The target is a bacterial ParE-like toxin domain-containing protein, with the sequence: MTSRTTERFRSAYANLPDQVRRRVREAYRRFRDNPRHPSLQFRQVHTARPIYSARVGLGYRALAVIEGELIIWFWIGTHAEYDRLLRSL

The starting binder is a nanobody (VHH), with the sequence: EVQLVESGGGLVQPGGSLTLSCAASGFGEMRLTDAWYRQAPGKKRELVAGILILESTKYMDSVKGRFTISRDNAKNSVYLQMNSLRAEDTAVYYCAAWSPDNLTLDYWGQGTLVTVSS

Folding the sequences together gives this model.
Amino acid sequence: MTSRTTERFRSAYANLPDQVRRRVREAYRRFRDNPRHPSLQFRQVHTARPIYSARVGLGYRALAVIEGELIIWFWIGTHAEYDRLLRSL
Amino acid sequence: EVQLVESGGGLVQPGGSLTLSCAASGFGEMRLTDAWYRQAPGKKRELVAGILILESTKYMDSVKGRFTISRDNAKNSVYLQMNSLRAEDTAVYYCAAWSPDNLTLDYWGQGTLVTVSS
């Protein structure tokens, strides 16, 4: 699986608190080793679009789209922001 | 400023063919999906065809085998080849794109009219 990030994702990541950035890096390592790692709760969260969610920890989640072997991480934020965004999708 | 500009609509006889084009510009992020929609008078807008980054495609049932969506990334353009046109294909056709810059809304063109009539 090939992983990419959008500029919006990278900007959001850079603005996270240091502790959250460390958890994101740890979550990514777990994802790379095993996308089914239980701590990630990696699952599709939109019925029509191939949008997937991963749990980062510390009340944060990340969103990606998947096409074949390509995964593109396009969003990261708090659980409250995530809930609001999903209602709008 | 993001723009999607459709062209190629017109009047065509049943059984005829037409190629629609959509020129995209001004996107700050890559587009994750491109699509063609259509809206006939008095009807809801409906998805006709979609294409993803790796060129996986999706079509509504009534156009499968007749319509082909494609994309030229070098020209930032999306195409809809329409063959074996029928009267029920008469509609305004819209180009649409979805991008991380606006997660809740698709970007839309102004539309191009296709009329299939004897």
């Amino acid at each position: 699986m090939t992983s990419r990030t959008t500029e919006r994702f990278r900007s959001a990541y850079a603005n996270l608190p240091d502790q959250v950035r460390r958890r994101v890096r740890e979550a990514y390592r777990r994802f790379r080793d095993n996308p089914r790692h239980p701590s990630l709760q990696f699952r599709q969260v939109h019925t029509a679009r191939p949008i997937y969610s991963a749990r980062v920890g510390l009340g944060y989640r990340a969103l990606a789209v998947i096409e074949g072997e390509l995964i593109i991480w396009f969003w990261i934020g708090t659980h409250a922001e995530y809930d609001r965004l999903l209602r709008s999708l | 400023e993001v723009q999607l500009v459709e062209s190629g609509g017109g009047l065509v006889q049943p059984g005829g063919s037409l190629t629609l084009s959509c020129a995209a510009s001004g996107f700050g992020e890559m587009r994750l999906t491109d699509a063609w929609y259509r809206q006939a008078p008095g009807k809801k807008r409906e998805l006709v065809a979609g294409i993803l980054i790796l060129e996986s495609t999706k079509y509504m049932d009534s156009v499968k085998g007749r319509f082909t969506i494609s994309r030229d990334n070098a020209k930032n353009s999306v195409y809809l080849q329409m063959n074996s046109l029928r009267a029920e294909d008469t509609a305004v056709y819209y180009c649409a794109a979805w991008s991380p810059d606006n997660l809740t809304l698709d970007y839309w063109g102004q539309g191009t009219l296709v009329t299939v009539s004897s």

The target site includes the strand residues Arg4, Ile51, Val65, Glu67, Leu70, Ile72, Phe74 and Trp75. Helices contribute Glu7, Arg8, Leu85 and Ser88, and loops add Thr6, Ala48, Arg49, Pro50 and Leu89. Numbering runs sequentially along each chain and follows no antibody scheme.

All structures and binding effects here are computed, and only experiments could confirm them. Each variant is made from and compared with the working design, the best so far. At first this is the starting nanobody, which cannot be placed reliably on the target.

What does M30E+E55N, in CDR1 and CDR2, do to binding?

Result: The variant is predicted to bind better and becomes the working design. It takes up a defined pose, with Glu30 forming a salt bridge to target Arg4 and the Asn55 backbone hydrogen bonding to target Glu67. Adding an acid near an arginine and removing one near a glutamate both make electrostatic sense, so either mutation could be responsible.

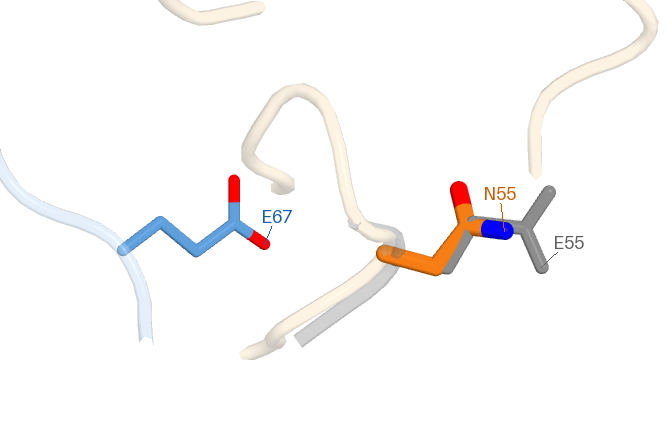
E55N beside target Glu67, with the old side chain in gray, the new one in orange and the target residue in blue. Throughout, dashed lines are the polar contacts of just the one model drawn; the text goes by what most predictions agree on, which may be fewer bonds.

How does E29D+I53L, in the same two loops, compare?

Result: It ranks worse. Like Glu29, binder Asp29 lies against target Thr6 and Glu7 and hydrogen bonds to the backbone of Glu7 and Arg8, but its charge now sits close to that of Glu7. Leu53 keeps the backbone bond to target Glu67 and the contact with Ile72, while binder Pro100 gains contact with target Phe74. Repulsion may contribute, although the two mutations are not separated.

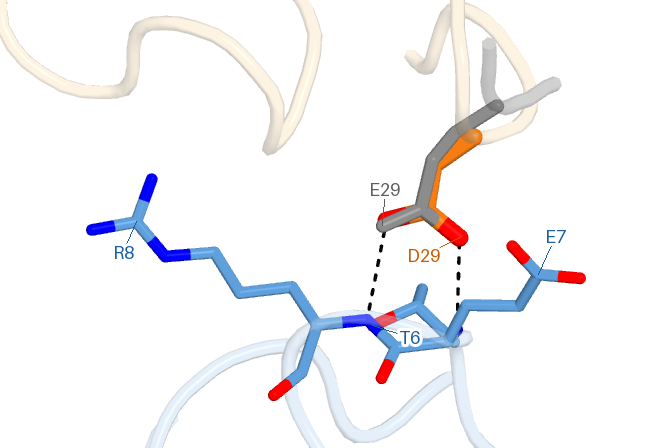
E29D with target Thr6, Glu7 and Arg8.

What follows from T33I+L103I, which puts isoleucine into CDR1 and CDR3?

Result: The pair is expected to enhance affinity, and both mutations are carried forward. Ile33 rests against target Arg49, which Thr33 only grazes. Ile103 meets the same target residues as leucine does: Arg8, Phe74, Trp75 and Leu85. Elsewhere, binder Pro100 replaces Leu32 against target Phe74, and binder Glu29 leaves target Thr6. Fuller contact with Arg49 is a plausible cause, as is a better fit at binder position 103.

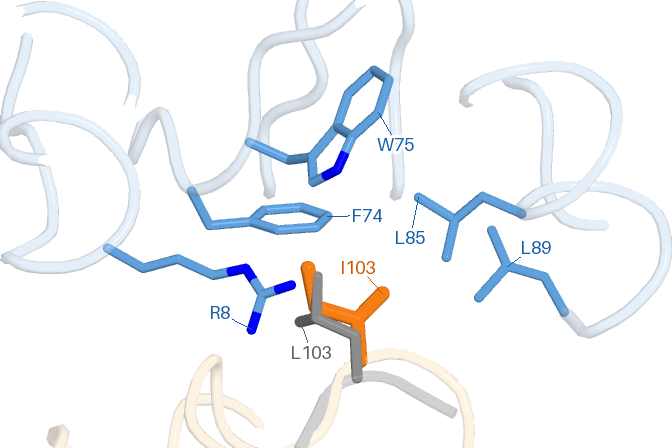
L103I among target Arg8, Phe74, Trp75, Leu85 and Leu89.

How does L52H+W98F, in CDR2 and CDR3, fare?

Result: It is predicted to bind far worse. In the working design, Leu52 lies against target Glu67, and Trp98 covers target Arg49, Val65 and Phe74. The variant has no reliable pose. Phenylalanine may be too small to replace the broad indole ring, but the more polar histidine could also be to blame.

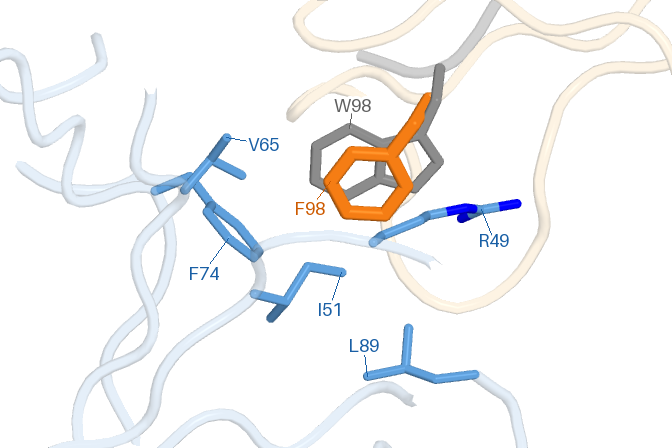
W98F with target Arg49, Ile51, Val65, Phe74 and Leu89.

What about S56Y+W98H, also in CDR2 and CDR3?

Result: This variant ranks far worse, and its placement is uncertain. The small Ser56 hydrogen bonds to target Glu67 through both backbone and side chain, an arrangement tyrosine probably cannot copy. Histidine also offers target Val65 and Phe74 less nonpolar surface than Trp98 does. Either loss could matter.

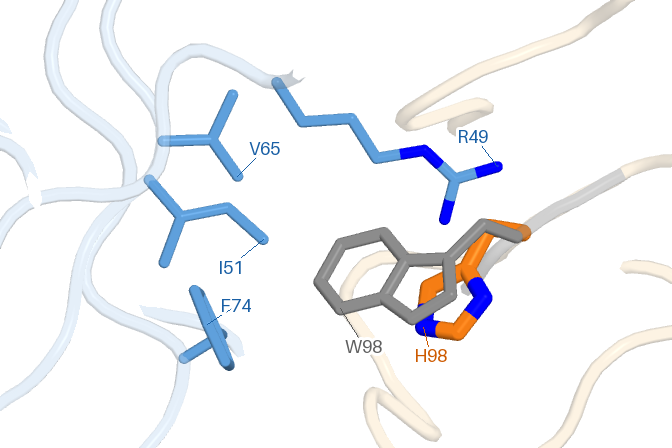
W98H, with the variant laid onto the earlier design's pose, near target Arg49, Ile51, Val65 and Phe74.

What is the effect of L105R, which puts a charge into CDR3?

Result: The mutation is computed to be favorable and joins the working design. Neither leucine nor arginine makes lasting contact with the target from this position, so the contacts do not explain the gain.

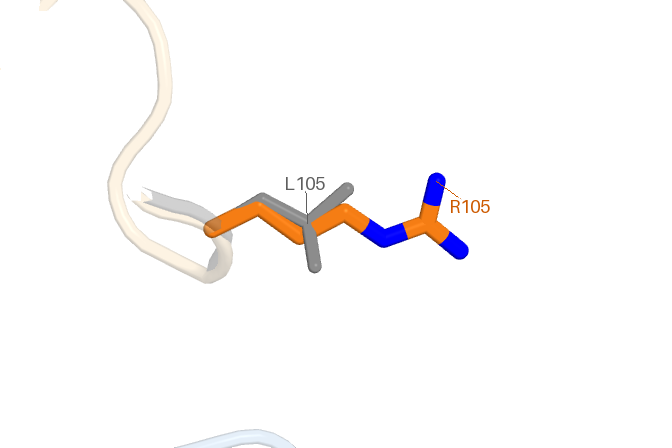
L105R, with no target residue close enough to be drawn.

Where does L52K+N55Y, both in CDR2, rank?

Result: It ranks far worse. Lys52 still touches target Glu67, and Tyr55 keeps the backbone bond to it. The losses appear elsewhere, as binder Leu32 leaves target Ile72 and binder Pro100 leaves target Thr6. The new side chains may shift how the nanobody sits, outweighing any attraction between lysine and glutamate.

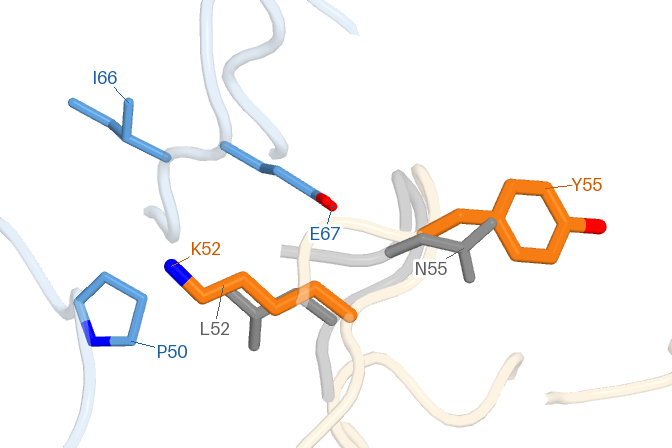
L52K+N55Y with target Pro50, Ile66 and Glu67.

What happens when E29D+L52G shortens one side chain in CDR1 and removes another in CDR2?

Result: The pair is predicted to weaken binding greatly. Asp29 keeps the bonds to the backbone of target Glu7 and Arg8 and adds contact with Thr6, but Gly52 hardly reaches target Glu67. Losing the leucine's bulk and making the loop more flexible may both be costly, though E29D could share the blame.

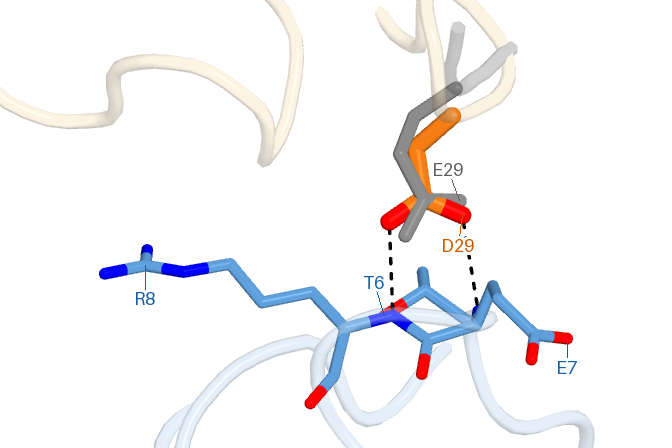
E29D next to target Thr6, Glu7 and Arg8.

And with E29D+L52A, which leaves a methyl group at position 52?

Result: This is expected to reduce affinity sharply. Asp29 makes the same contacts as in the previous variant, and Ala52 does touch target Glu67, so no lost contact explains the drop. A methyl group may be a poor substitute for leucine, but again its effect cannot be separated from that of E29D.

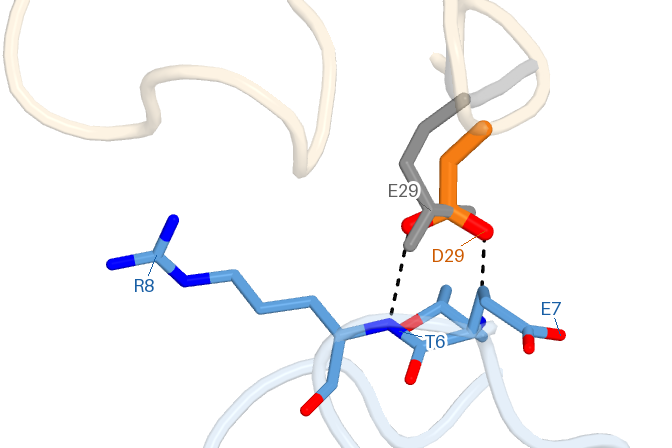
The E29D mutation alongside target Thr6, Glu7 and Arg8.

How does S56T+D101N, a conservative pair in CDR2 and CDR3, turn out?

Result: It is computed to be unfavorable. Thr56 preserves serine's bonds to target Glu67, Asn101 only brushes target Arg8 as the aspartate does, and binder Glu29 regains target Thr6. These contacts show no clear cause, though the added methyl group or the lost charge might matter.

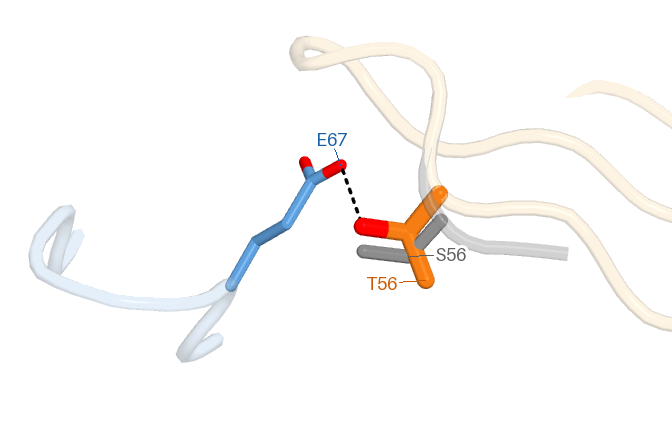
S56T beside target Glu67.

What does P100T do on its own in CDR3?

Result: The variant is predicted to bind worse. Thr100 retains the backbone hydrogen bond to target Arg8 and the contact with Phe74, but no longer meets target Thr6. The proline ring probably helps by filling that space, and perhaps by stiffening the loop.

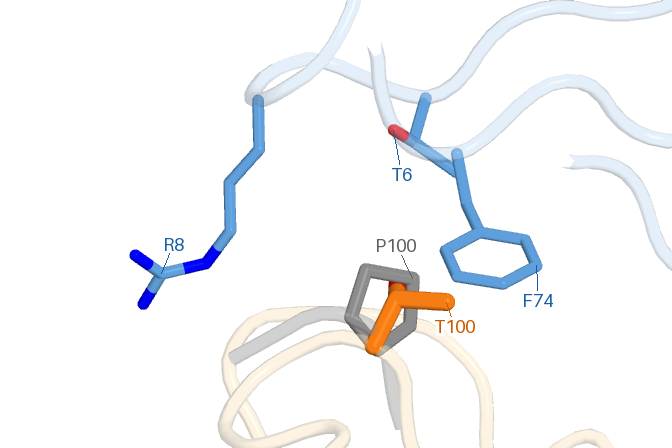
P100T with target Thr6, Arg8 and Phe74.

What comes of I33Q+I53V, which replaces isoleucines in CDR1 and CDR2?

Result: The pair is predicted to strengthen binding and is carried forward. Gln33 hydrogen bonds to target Arg49, where isoleucine offers only nonpolar contact. Val53 gives up target Leu70 but keeps Ile72 and the backbone bond to Glu67. Elsewhere, binder Glu29 reaches target Thr6, binder Leu32 takes over from Pro100 at target Phe74, and the backbone of binder Asp101 bonds to target Arg8. A polar partner may suit Arg49 better, and the smaller valine may let the loops settle.

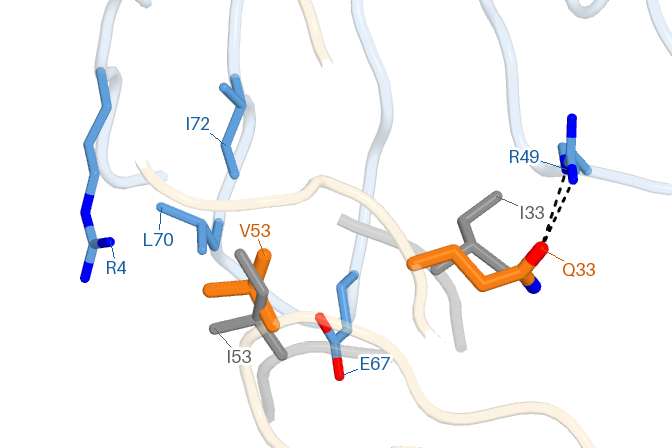
I33Q+I53V with target Arg4, Arg49, Glu67, Leu70 and Ile72.

How does Q33F+V53I, at those same positions, compare?

Result: It ranks far worse. Phe33 leans on target Arg49 without the hydrogen bond, while Ile53 makes the same contacts as valine. Binder Leu32 loses target Phe74, and binder Lys58 loses its bond to the backbone of target Ala48. Because earlier working designs carry Ile53, the bulky ring is the likelier cause, although it is not tested alone.

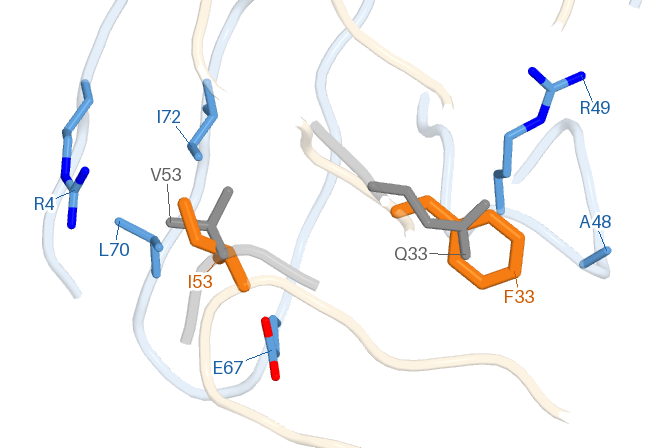
Q33F+V53I with target Arg4, Ala48, Arg49, Glu67, Leu70 and Ile72.

What is expected of N55G+I103F, in CDR2 and CDR3?

Result: It is expected to reduce affinity. Gly55 keeps the backbone bond to target Glu67, and Phe103 adds target Arg8 to the current contacts with Phe74, Trp75 and Leu85. Touching more residues is thus no guarantee of a gain. Glycine may loosen CDR2, or the ring may fit less comfortably than isoleucine.

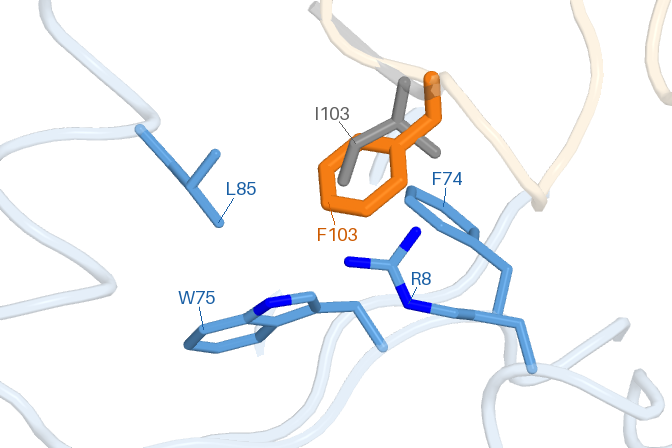
I103F among target Arg8, Phe74, Trp75 and Leu85.

What does V53Y alone do in CDR2?

Result: It is computed to be strongly unfavorable. Tyr53 keeps valine's contacts, reaches target Leu70 and hydrogen bonds to target Arg4, while binder Pro100 regains target Phe74. However, binder Leu32 loses target Ile72 and Phe74, and binder Glu29 loses target Thr6. The large ring seems to make its new contacts at the expense of CDR1.

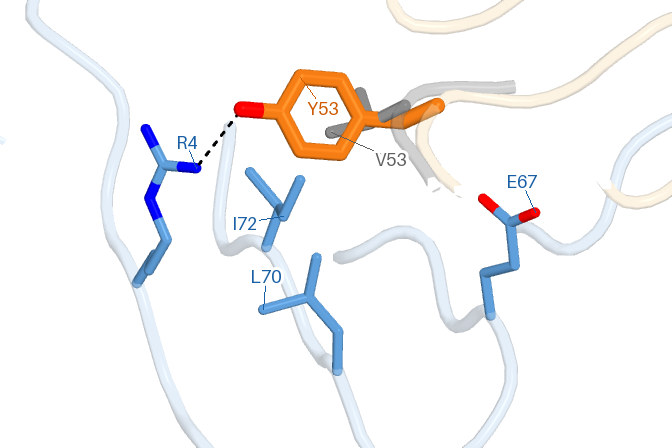
V53Y with target Arg4, Glu67, Leu70 and Ile72.

How does N55K+I103M, with long flexible side chains in CDR2 and CDR3, fare?

Result: It is predicted to bind far worse. Lys55 keeps the backbone bond to target Glu67, and Met103 still meets target Phe74, Trp75 and Leu85. Binder Leu32 and Pro100 gain target Val65 and Phe74 respectively, but binder Asp101 loses its backbone bond to target Arg8. That loss and the cost of ordering flexible side chains may contribute, though the contacts hardly explain so large a drop.

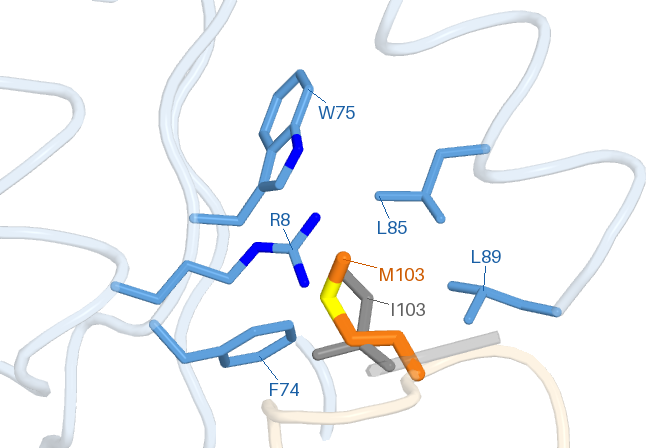
I103M with target Arg8, Phe74, Trp75, Leu85 and Leu89.

What is the effect of L54D in CDR2?

Result: The mutation is predicted to weaken binding greatly. Leu54 bonds to target Glu67 through its backbone and lies against both Glu67 and Leu70, whereas the variant cannot be placed with confidence. Aspartate probably repels the target's glutamate while giving up the nonpolar contact.

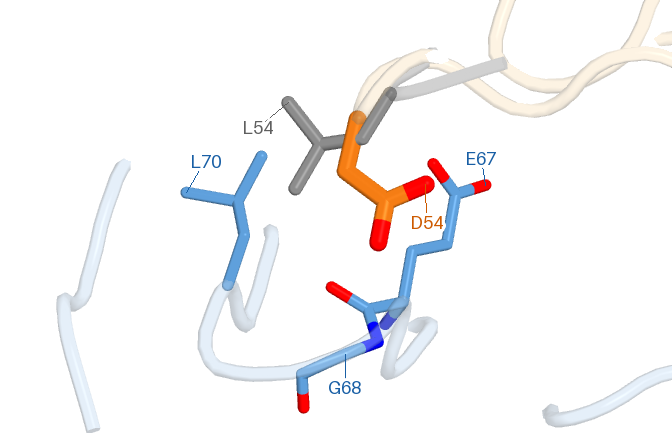
L54D near target Glu67, Gly68 and Leu70.

Where does I103R, in CDR3, rank?

Result: It ranks far worse. Ile103 sits against target Phe74, Trp75 and Leu85, while Arg103 only skims target Leu85 and Ser88. Binder Thr104 also loses target Ser88, and new contacts from binder Leu32 and Pro100 to target Val65 and Phe74 do not compensate. This hydrophobic patch appears poorly suited to a charged side chain.

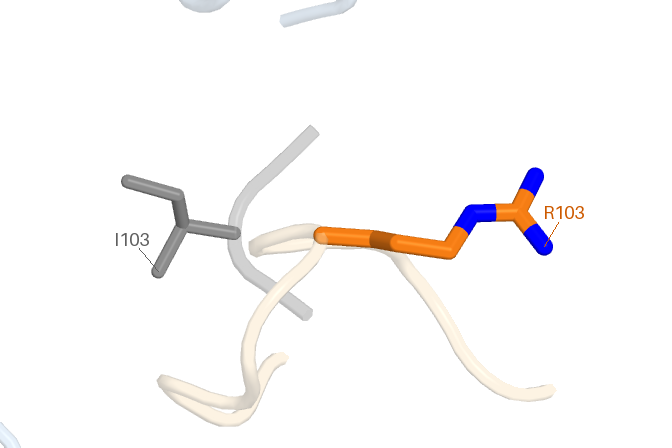
I103R, with the old binder laid onto the new pose and no target residue close enough to be drawn.

What does E30L+L54D, in CDR1 and CDR2, do to binding?

Result: It is expected to reduce affinity sharply, and no dependable pose emerges. Leu30 cannot form the salt bridge to target Arg4, and Asp54 again puts an acid at a position facing target Glu67. Since L54D alone causes a large drop, the variant says little about E30L.

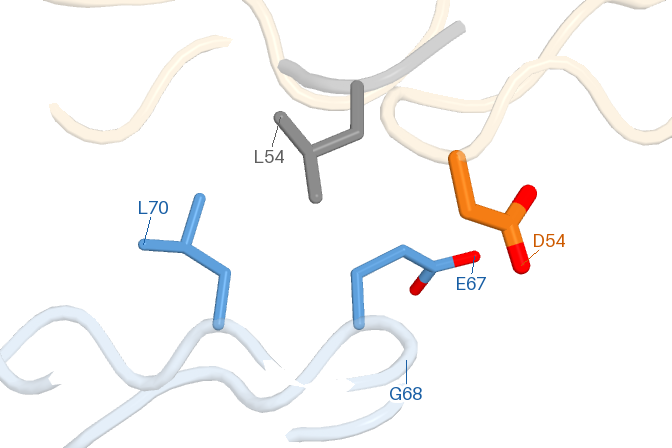
The L54D mutation with target Glu67, Gly68 and Leu70.

The best design overall carries M30E+T33Q+I53V+E55N+L103I+L105R. It is predicted to bind far better than the starting nanobody, and its interface is modelled with confidence.

Its sequence is: EVQLVESGGGLVQPGGSLTLSCAASGFGEERLQDAWYRQAPGKKRELVAGILVLNSTKYMDSVKGRFTISRDNAKNSVYLQMNSLRAEDTAVYYCAAWSPDNITRDYWGQGTLVTVSS

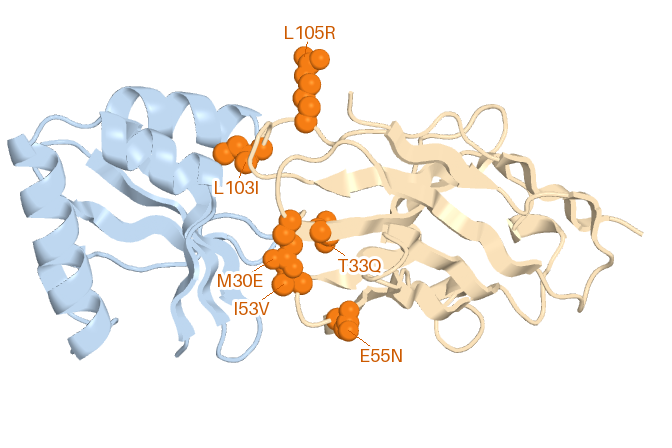
The whole final complex, with the target in pale blue, the binder in pale orange and the side chains that differ from the start as orange spheres.

Against this target, the predictions favor a nonpolar center with well-matched polar partners around it. Binder Trp98 covers target Arg49, Ile51, Val65 and Phe74, binder Leu32 meets target Ile72 and Phe74, and a compact hydrophobic residue, Ile103, suits target Phe74, Trp75 and Leu85. In CDR2, the backbone of residues 53 to 56 holds target Glu67. The preferred side chains there are leucine at 52 and 54, a small valine at 53, a neutral asparagine at 55 and serine at 56.

At the edges, the predictions favor an acid at binder position 30 for target Arg4, and Gln33 and Asp106 as hydrogen-bond and salt-bridge partners for target Arg49. Binder Glu29 bonds to the backbone of target Glu7 and Arg8, and binder Pro100 rests on target Thr6. Binder Arg105 is favored without any steady contact.

The clearest things to avoid in the binder are an acid at 54, arginine at 103, a large ring at 53 and, less severely, threonine in place of Pro100. Smaller rings at 98, an aromatic residue at 33 and replacements for Leu52 also rank poorly, though that evidence comes only from paired mutations.